# Fitting a helical minibinder to a PqqA binding protein

How does a binder cover a greasy patch that has polar groups all around it? That is the problem at this site on the PqqA binding protein from Acetobacteraceae. The target's helices present the hydrophobic Ile49, Phe70, Ile76 and Ile77 alongside Thr45, His48, Glu75, Ser79 and Asp80, with a loop running from Ser71 to Pro73. Burying hydrocarbon generally pays, while burying a polar group without a partner has a cost.

Target sequence: MSDAPVFVTESSVLAFARGYRLQHDRVRDVWLIQAPEKAFVTEGTAPHILRLVDGERSVGSLIDELARRFSAPREIIASDVLALLSDLTAKGVLRA

Starting binder, 85 residues: QDLREEIEELARDYMEELRAHLEESGFVSKEHIRMFLEFLFNHLQRKIRRTFPDESPEVLQELIAFAYKEFQRVIDEFVEEVEAQ

The predicted pose of the binder on its target:
């Protein structure tokens, strides 16, 4: 199978790929993407987005939840969500 | 117009959009305003890079960092106004 980038759309349903998970480092109070050999610190909006990735809700539903939670314009939320999830899917951290 | 002026105008437009949205939605907590700012700034950052694709990434990053500092200042003033009511 090709490793070519996959378009993420609002209808996509994403989960962490095998060997990847989101983890809270309670000592440093940061959220990490735990990979097989290393961990990546997430900051800003990323942890809020990634905590809603569950393999069951669509990206559109995830955007709706964040827009409601932060009382923010949906377009602004969607722009950030699609950019992050597309990047992580292209890197093999997330899968459809 | 020069690059700095164009980026400052775009940032002001986004800040006016933020203020209008916060007034329309009613009371919001400082935490909600902070997260909305983060989403808005990420959106602005992507817009700037798409609008000026031929400019030096280092120059754009410096101007973006300056705009973020202005966003923080305006937000702090807005939160103080809301808390004073």
């Amino acid at each position: 199978m090709s490793d070519a980038p996959v378009f993420v759309t609002e209808s996509s349903v994403l989960a962490f790929a095998r060997g990847y998970r989101l983890q809270h480092d309670r000592v440093r109070d940061v959220w990490l993407i735990q990979a097989p050999e290393k961990a990546f610190v997430t900051e800003g909006t990323a942890p809020h987005i990634l905590r809603l990735v569950d393999g069951e809700r669509s990206v559109g539903s995830l955007i709706d939840e964040l827009a409601r939670r932060f009382s923010a314009p949906r377009e602004i939320i969607a722009s950030d969500v699609l950019a992050l999830l597309s990047d992580l899917t292209a890197k093999g951290v997330l899968r459809a | 117009q020069d690059l700095r002026e164009e980026i400052e105008e775009l940032a002001r437009d986004y800040m006016e959009e933020l203020r209008a949205h916060l007034e329309e939605s009613g009371f919001v907590s400082k935490e909600h305003i902070r997260m909305f700012l983060e989403f808005l700034f990420n959106h602005l950052q992507r817009k700037i890079r798409r609008t000026f694709p031929d400019e030096s990434p280092e120059v754009l990053q410096e101007l973006i960092a300056f705009a973020y500092k202005e966003f923080q200042r305006v937000i702090d003033e807005f939160v103080e106004e809301v808390e004073a009511q």

The binder meets the site mainly with its second helix. All structures and outcomes here are computed, with each verdict resting on a predicted interface and none on a measurement. Each variant is compared with its parent, the best design up to that point.

## The face of the second helix

Changing the binder's histidine 32 to tryptophan and phenylalanine 36 to isoleucine makes predicted binding weaker. In the parent, His32 rests against the target's Phe70, and Phe36 covers Ala72 and Pro73. The variant cannot be placed on the target with confidence, so its contacts are unknown. A bulkier ring at one position or a lost ring at the other could spoil the fit.

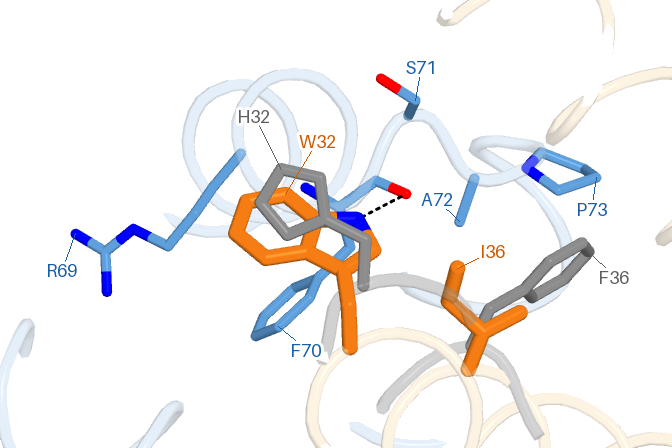
Histidine 32 to tryptophan and phenylalanine 36 to isoleucine near the target's Phe70, Ala72 and Pro73, with old side chains gray, new ones orange and target residues blue. Here and below, any dashes link polar atoms that lie close in one sampled model; only those that persist from model to model count as bonds in the text.

With phenylalanine 36 to tyrosine alone, predicted binding is essentially unchanged. The new ring covers Ala72 and Pro73 as the old one does, although the binder's His21 loses its packing against those residues. The starting design seems to accommodate the hydroxyl, and it remains the parent.

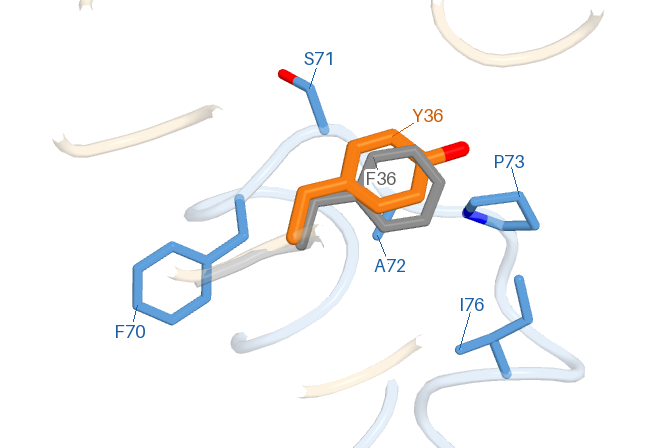
Phenylalanine 36 to tyrosine beside the target's Ala72, Pro73 and Ile76.

Glutamate 38 to isoleucine, paired with asparagine 42 to valine, sends computed binding sharply down. The parent's Glu38 only grazes the target's Thr45, but Asn42 hydrogen bonds to both Thr45 and Asp80. No reliable bound arrangement emerges for the variant. Valine cannot make those bonds, which makes it the likelier cause, though the changes are not separated.

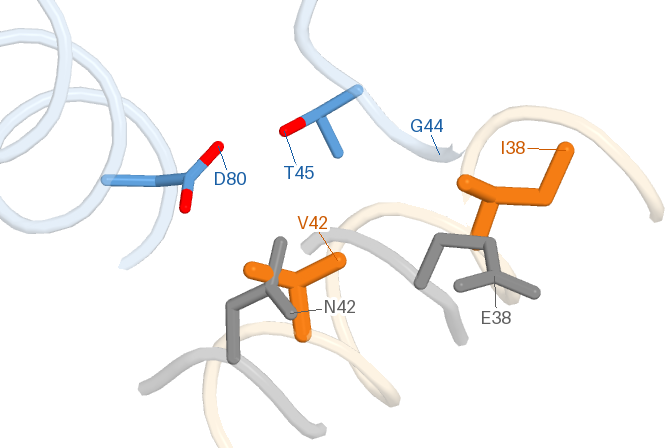
Glutamate 38 to isoleucine and asparagine 42 to valine near the target's Gly44, Thr45 and Asp80.

A variant combining methionine 35 to isoleucine with histidine 43 to tyrosine outperforms the parent in silico. The shorter Ile35 keeps methionine's contacts with the target's His48 and Phe70 while giving up Gly44 and Thr45. Tyr43 still lies against Ile76 and Ser79, but it also reaches Glu75, trading histidine's hydrogen bond to Ser79 for one to that acid. The binder's Phe36 picks up Ile76 too. Tyrosine plausibly suits a spot where hydrocarbon borders a carboxylate, but the gain belongs to the pair, and both changes carry forward.

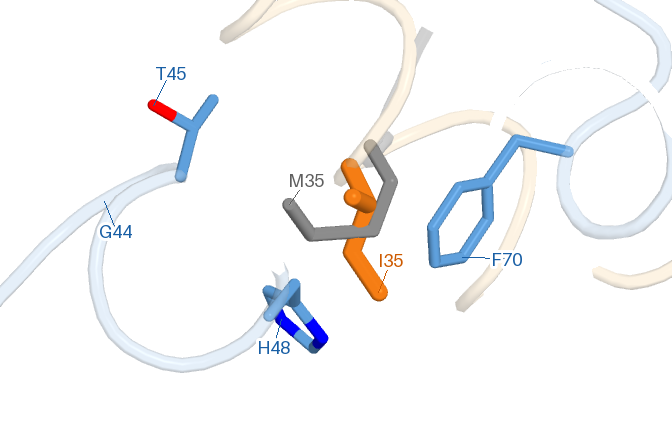
Methionine 35 to isoleucine among the target's Gly44, Thr45, His48 and Phe70.

## Around Asp80 and Phe70

The modelled interaction gets stronger with aspartate 13 to alanine and arginine 46 to leucine. Asp13, on the first helix, has no lasting target contact, and Ala13 just brushes Pro73. Arg46 forms a salt bridge with the target's Asp80 and lies against Ala83, whereas Leu46 only skims Ser79 and Ala83. These contacts do not explain the gain, though an exposed salt bridge can be worth little and both new residues favor helices. Both join the parent.

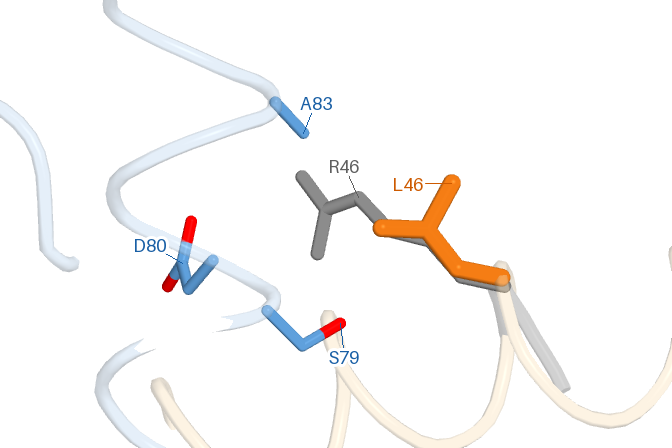
Arginine 46 to leucine beside the target's Ser79, Asp80 and Ala83.

Predicted binding is reduced by histidine 32 to isoleucine together with asparagine 42 to glutamine. In this parent, His32 hydrogen bonds to the backbone of the target's Arg69 as well as touching Phe70, and isoleucine keeps only the packing. Gln42 stays against Asp80 but loses asparagine's bonds to it and to Thr45, perhaps because the amide now sits on too long a chain. New contacts from the binder's Phe39 to His48, and from Tyr43 to Asp80 through a backbone hydrogen bond, evidently do not compensate.

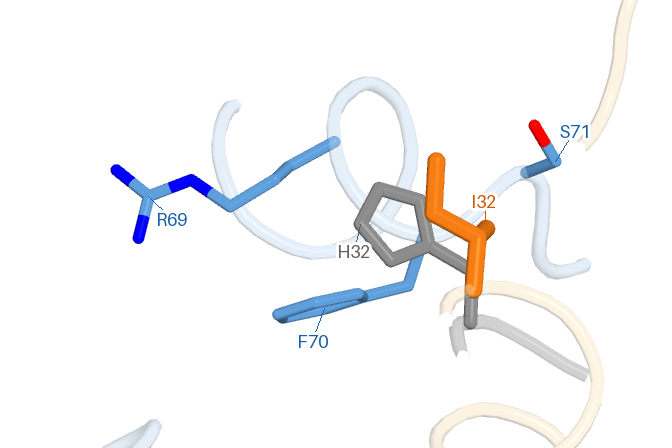
Histidine 32 to isoleucine near the target's Arg69, Phe70 and Ser71.

## The loop from Ser71 to Pro73

Phenylalanine 36 to tyrosine, made on the current parent, leaves predicted binding much weaker. Phe36 now touches the target's Ile76 as well as Ala72 and Pro73, and tyrosine holds only the latter two. The same change is neutral in the starting design, so the ring may have settled into a tighter setting with little room for a hydroxyl.

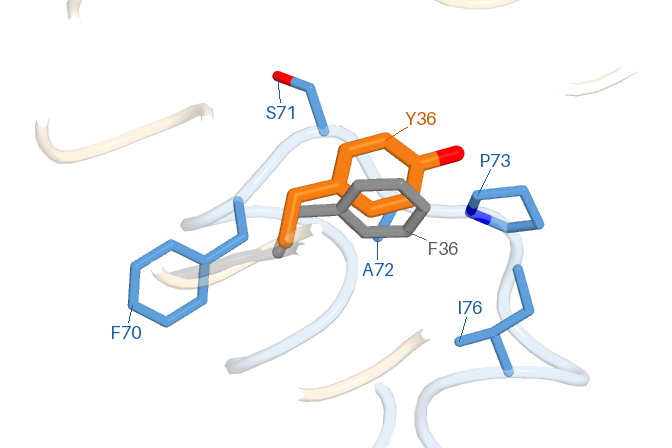
Phenylalanine 36 to tyrosine near the target's Ala72, Pro73 and Ile76.

Computed binding goes up with histidine 21 to aspartate, on the first helix. By this stage His21 makes only glancing contact with the target's Ser71, while Asp21 hydrogen bonds to it. A short carboxylate is a good acceptor, and that bond is the probable source of the gain. This variant becomes the parent.

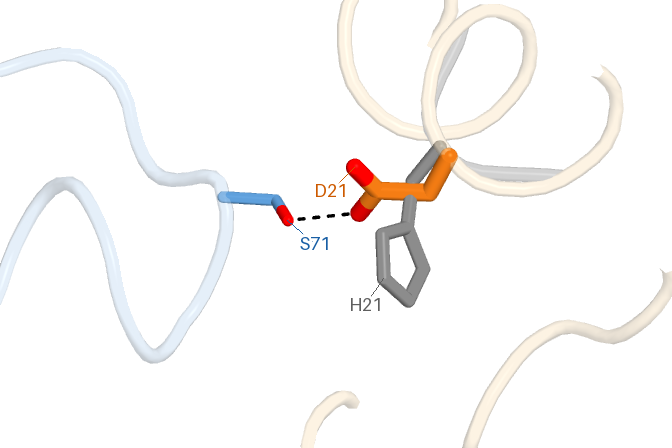
Histidine 21 to aspartate beside the target's Ser71.

When histidine 32 to glutamine accompanies phenylalanine 36 to tyrosine, the design underperforms by a wide margin in silico. Gln32 stays on the target's Phe70 without the bond to Arg69, and Tyr36 misses Ile76. The binder's Tyr14 also loses its contacts with Ser71, Ala72 and Pro73, suggesting that the disturbance spreads to the first helix.

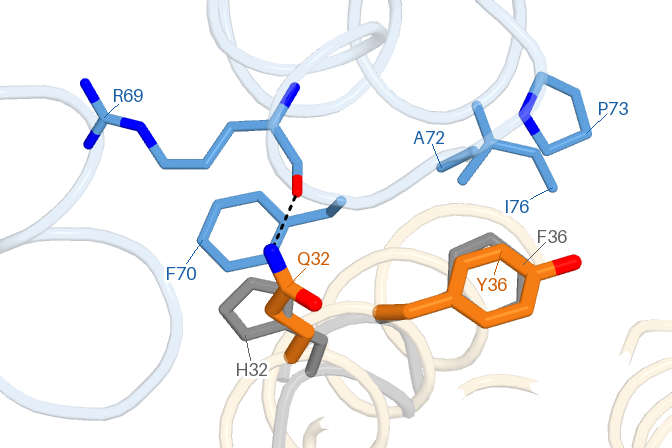
Histidine 32 to glutamine and phenylalanine 36 to tyrosine near the target's Arg69, Phe70, Ala72, Pro73 and Ile76.

## The rim, from Gly44 to Ser71

Lysine 30 to valine plus glutamate 38 to alanine weakens the modelled interaction. Neither residue at position 30 holds a contact with the target. The parent's Glu38 lies against Gly44, while the small Ala38 gives that up and only grazes Thr45 and Asp80. The lost packing may matter, but so may valine's poorer fit in a helix.

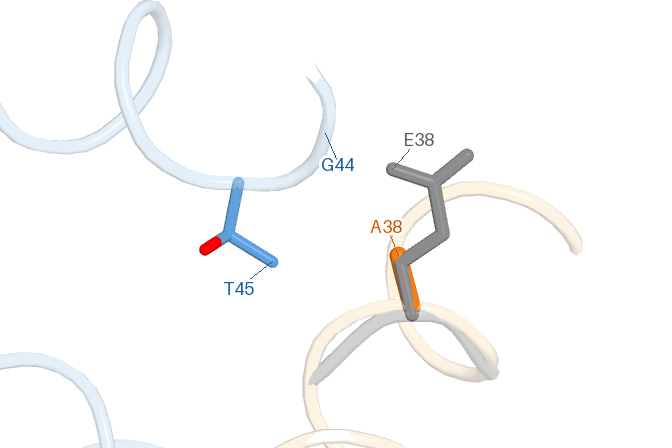
Glutamate 38 to alanine near the target's Gly44 and Thr45.

Glutamate 17 to glutamine makes no real difference to predicted binding. Both similarly shaped side chains rest on the target's Ser71, so the charge appears unimportant here. The parent keeps Glu17.

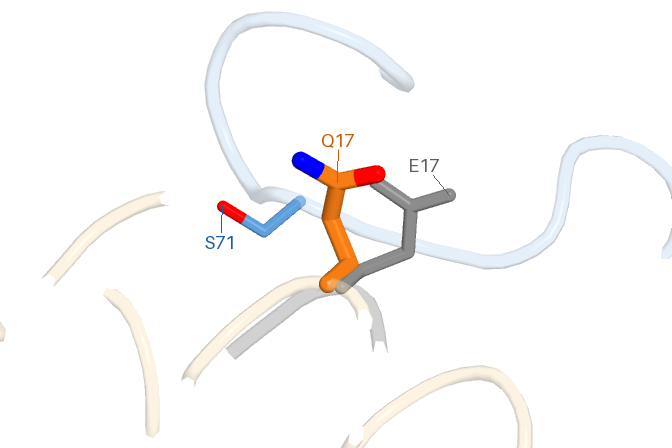
Glutamate 17 to glutamine beside the target's Ser71.

On its own, histidine 32 to glutamine lowers computed binding. This time Gln32 retains both the bond to the target's Arg69 backbone and the packing on Phe70, so the contacts offer no explanation. Histidine's compact, rigid ring may simply fit against Phe70 better than a flexible amide does.

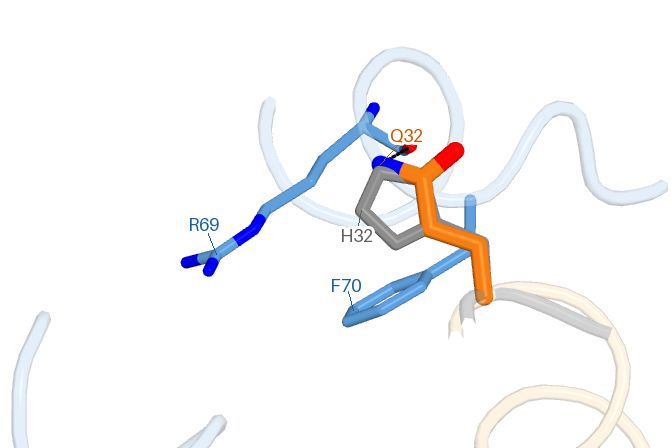
Histidine 32 to glutamine beside the target's Arg69 and Phe70.

## Pro73, Ile76 and the binder's scaffold

Made alone on the Asp21 parent, phenylalanine 36 to tyrosine greatly reduces predicted binding. Tyr36 lacks phenylalanine's contact with the target's Ile76, and the binder's Tyr14 comes away from Ala72 and Pro73. One added hydroxyl is thus enough to alter how both helices meet the target in the model.

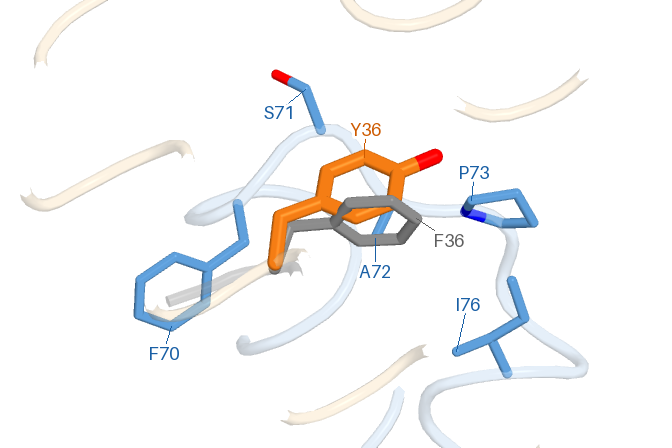
Phenylalanine 36 to tyrosine next to the target's Ala72, Pro73 and Ile76.

With valine 28 to leucine and valine 59 to threonine, the modelled interaction stays about level. These positions sit in a binder loop and the third helix, and neither engages the target before or after, which fits the flat result. Neither change is kept.

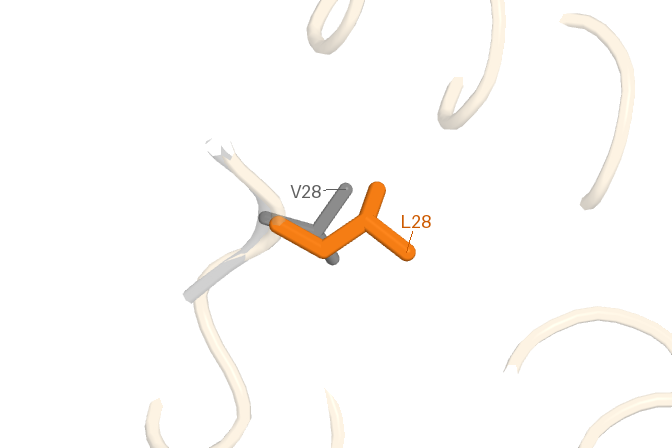
Valine 28 to leucine, with no target residue close enough to draw.

Combining phenylalanine 36 to tyrosine with glutamate 38 to alanine makes predicted binding far weaker. Tyr36 loses the target's Ile76, Ala38 exchanges packing on Gly44 for a faint touch on Thr45, and the binder's Tyr14 lets go of the Ser71 to Pro73 loop. Tyrosine alone causes a large drop on this parent, so alanine's share is unclear.

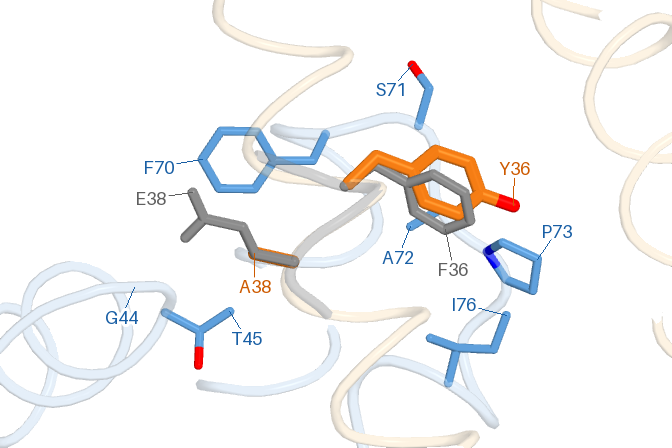
Phenylalanine 36 to tyrosine and glutamate 38 to alanine near the target's Gly44, Thr45, Ala72, Pro73 and Ile76.

For serine 29 to threonine with phenylalanine 36 to tyrosine, computed binding falls steeply. Position 29, in a binder loop, has no stable target contact either way. Here Tyr36 keeps Ala72, Pro73 and Ile76, while the binder's Leu40 gains Ile76 and Glu38 bonds to the backbone of Thr45. Yet Tyr14 again loses the target's loop. Losing Ile76 therefore cannot be the whole story for tyrosine, and a wider disturbance of the fit seems more likely.

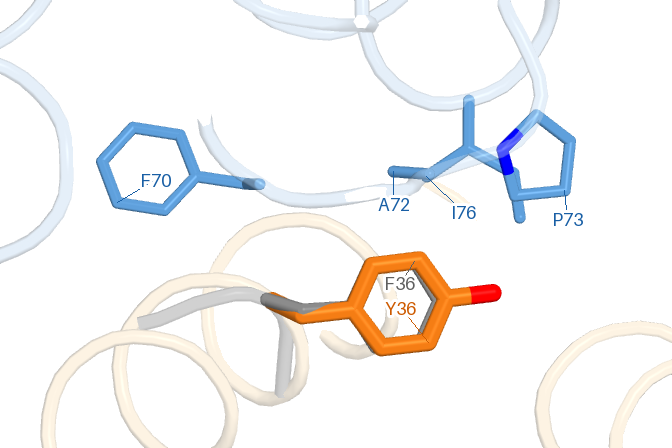
Phenylalanine 36 to tyrosine alongside the target's Phe70, Ala72, Pro73 and Ile76.

## The whole interface

The best design overall is the parent carrying Ala13, Asp21, Ile35, Tyr43 and Leu46. Its predicted binding is far stronger than the starting design's, and its interface is modelled with confidence.

Final binder: QDLREEIEELARAYMEELRADLEESGFVSKEHIRIFLEFLFNYLQLKIRRTFPDESPEVLQELIAFAYKEFQRVIDEFVEEVEAQ

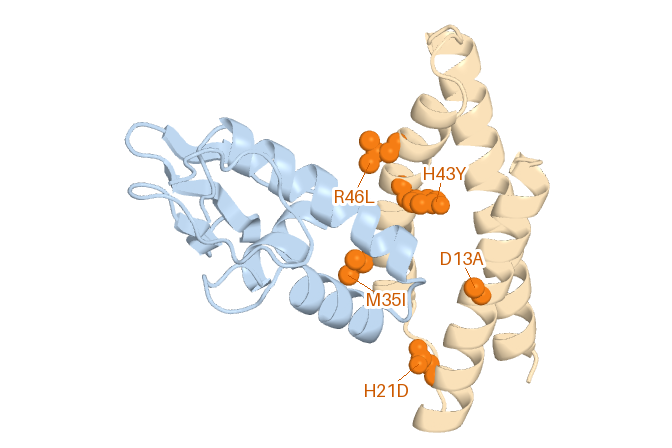
The final complex, with the target pale blue, the binder pale orange and side chains that differ from the start as orange spheres.

The predictions favor a hydrophobic center on the binder's second helix. Phe39, never varied here, spans the target's Thr45, Ile49, Leu66, Phe70, Ile77 and Asp80. Ile35 sits on His48 and Phe70, and Phe36 covers Ala72, Pro73 and Ile76. From the first helix, Tyr14 lies along the target's loop and Leu10 meets Glu75 and Ile76.

Around that center, they favor polar side chains of the right reach: a short acceptor at 21 for Ser71, histidine at 32 for the Arg69 backbone, asparagine at 42 for Thr45 and Asp80, and tyrosine at 43 for Glu75. The evidence for 42 and 43 comes only from paired changes, as does the case for keeping Glu38 against Gly44. The charge at 17 and the salt bridge from 46 look dispensable.

The models argue against replacing His32 or Asn42, even with glutamine. Above all, they disfavor a hydroxyl on the ring at 36, which is tolerated in the starting design but costly once the surrounding interface has changed.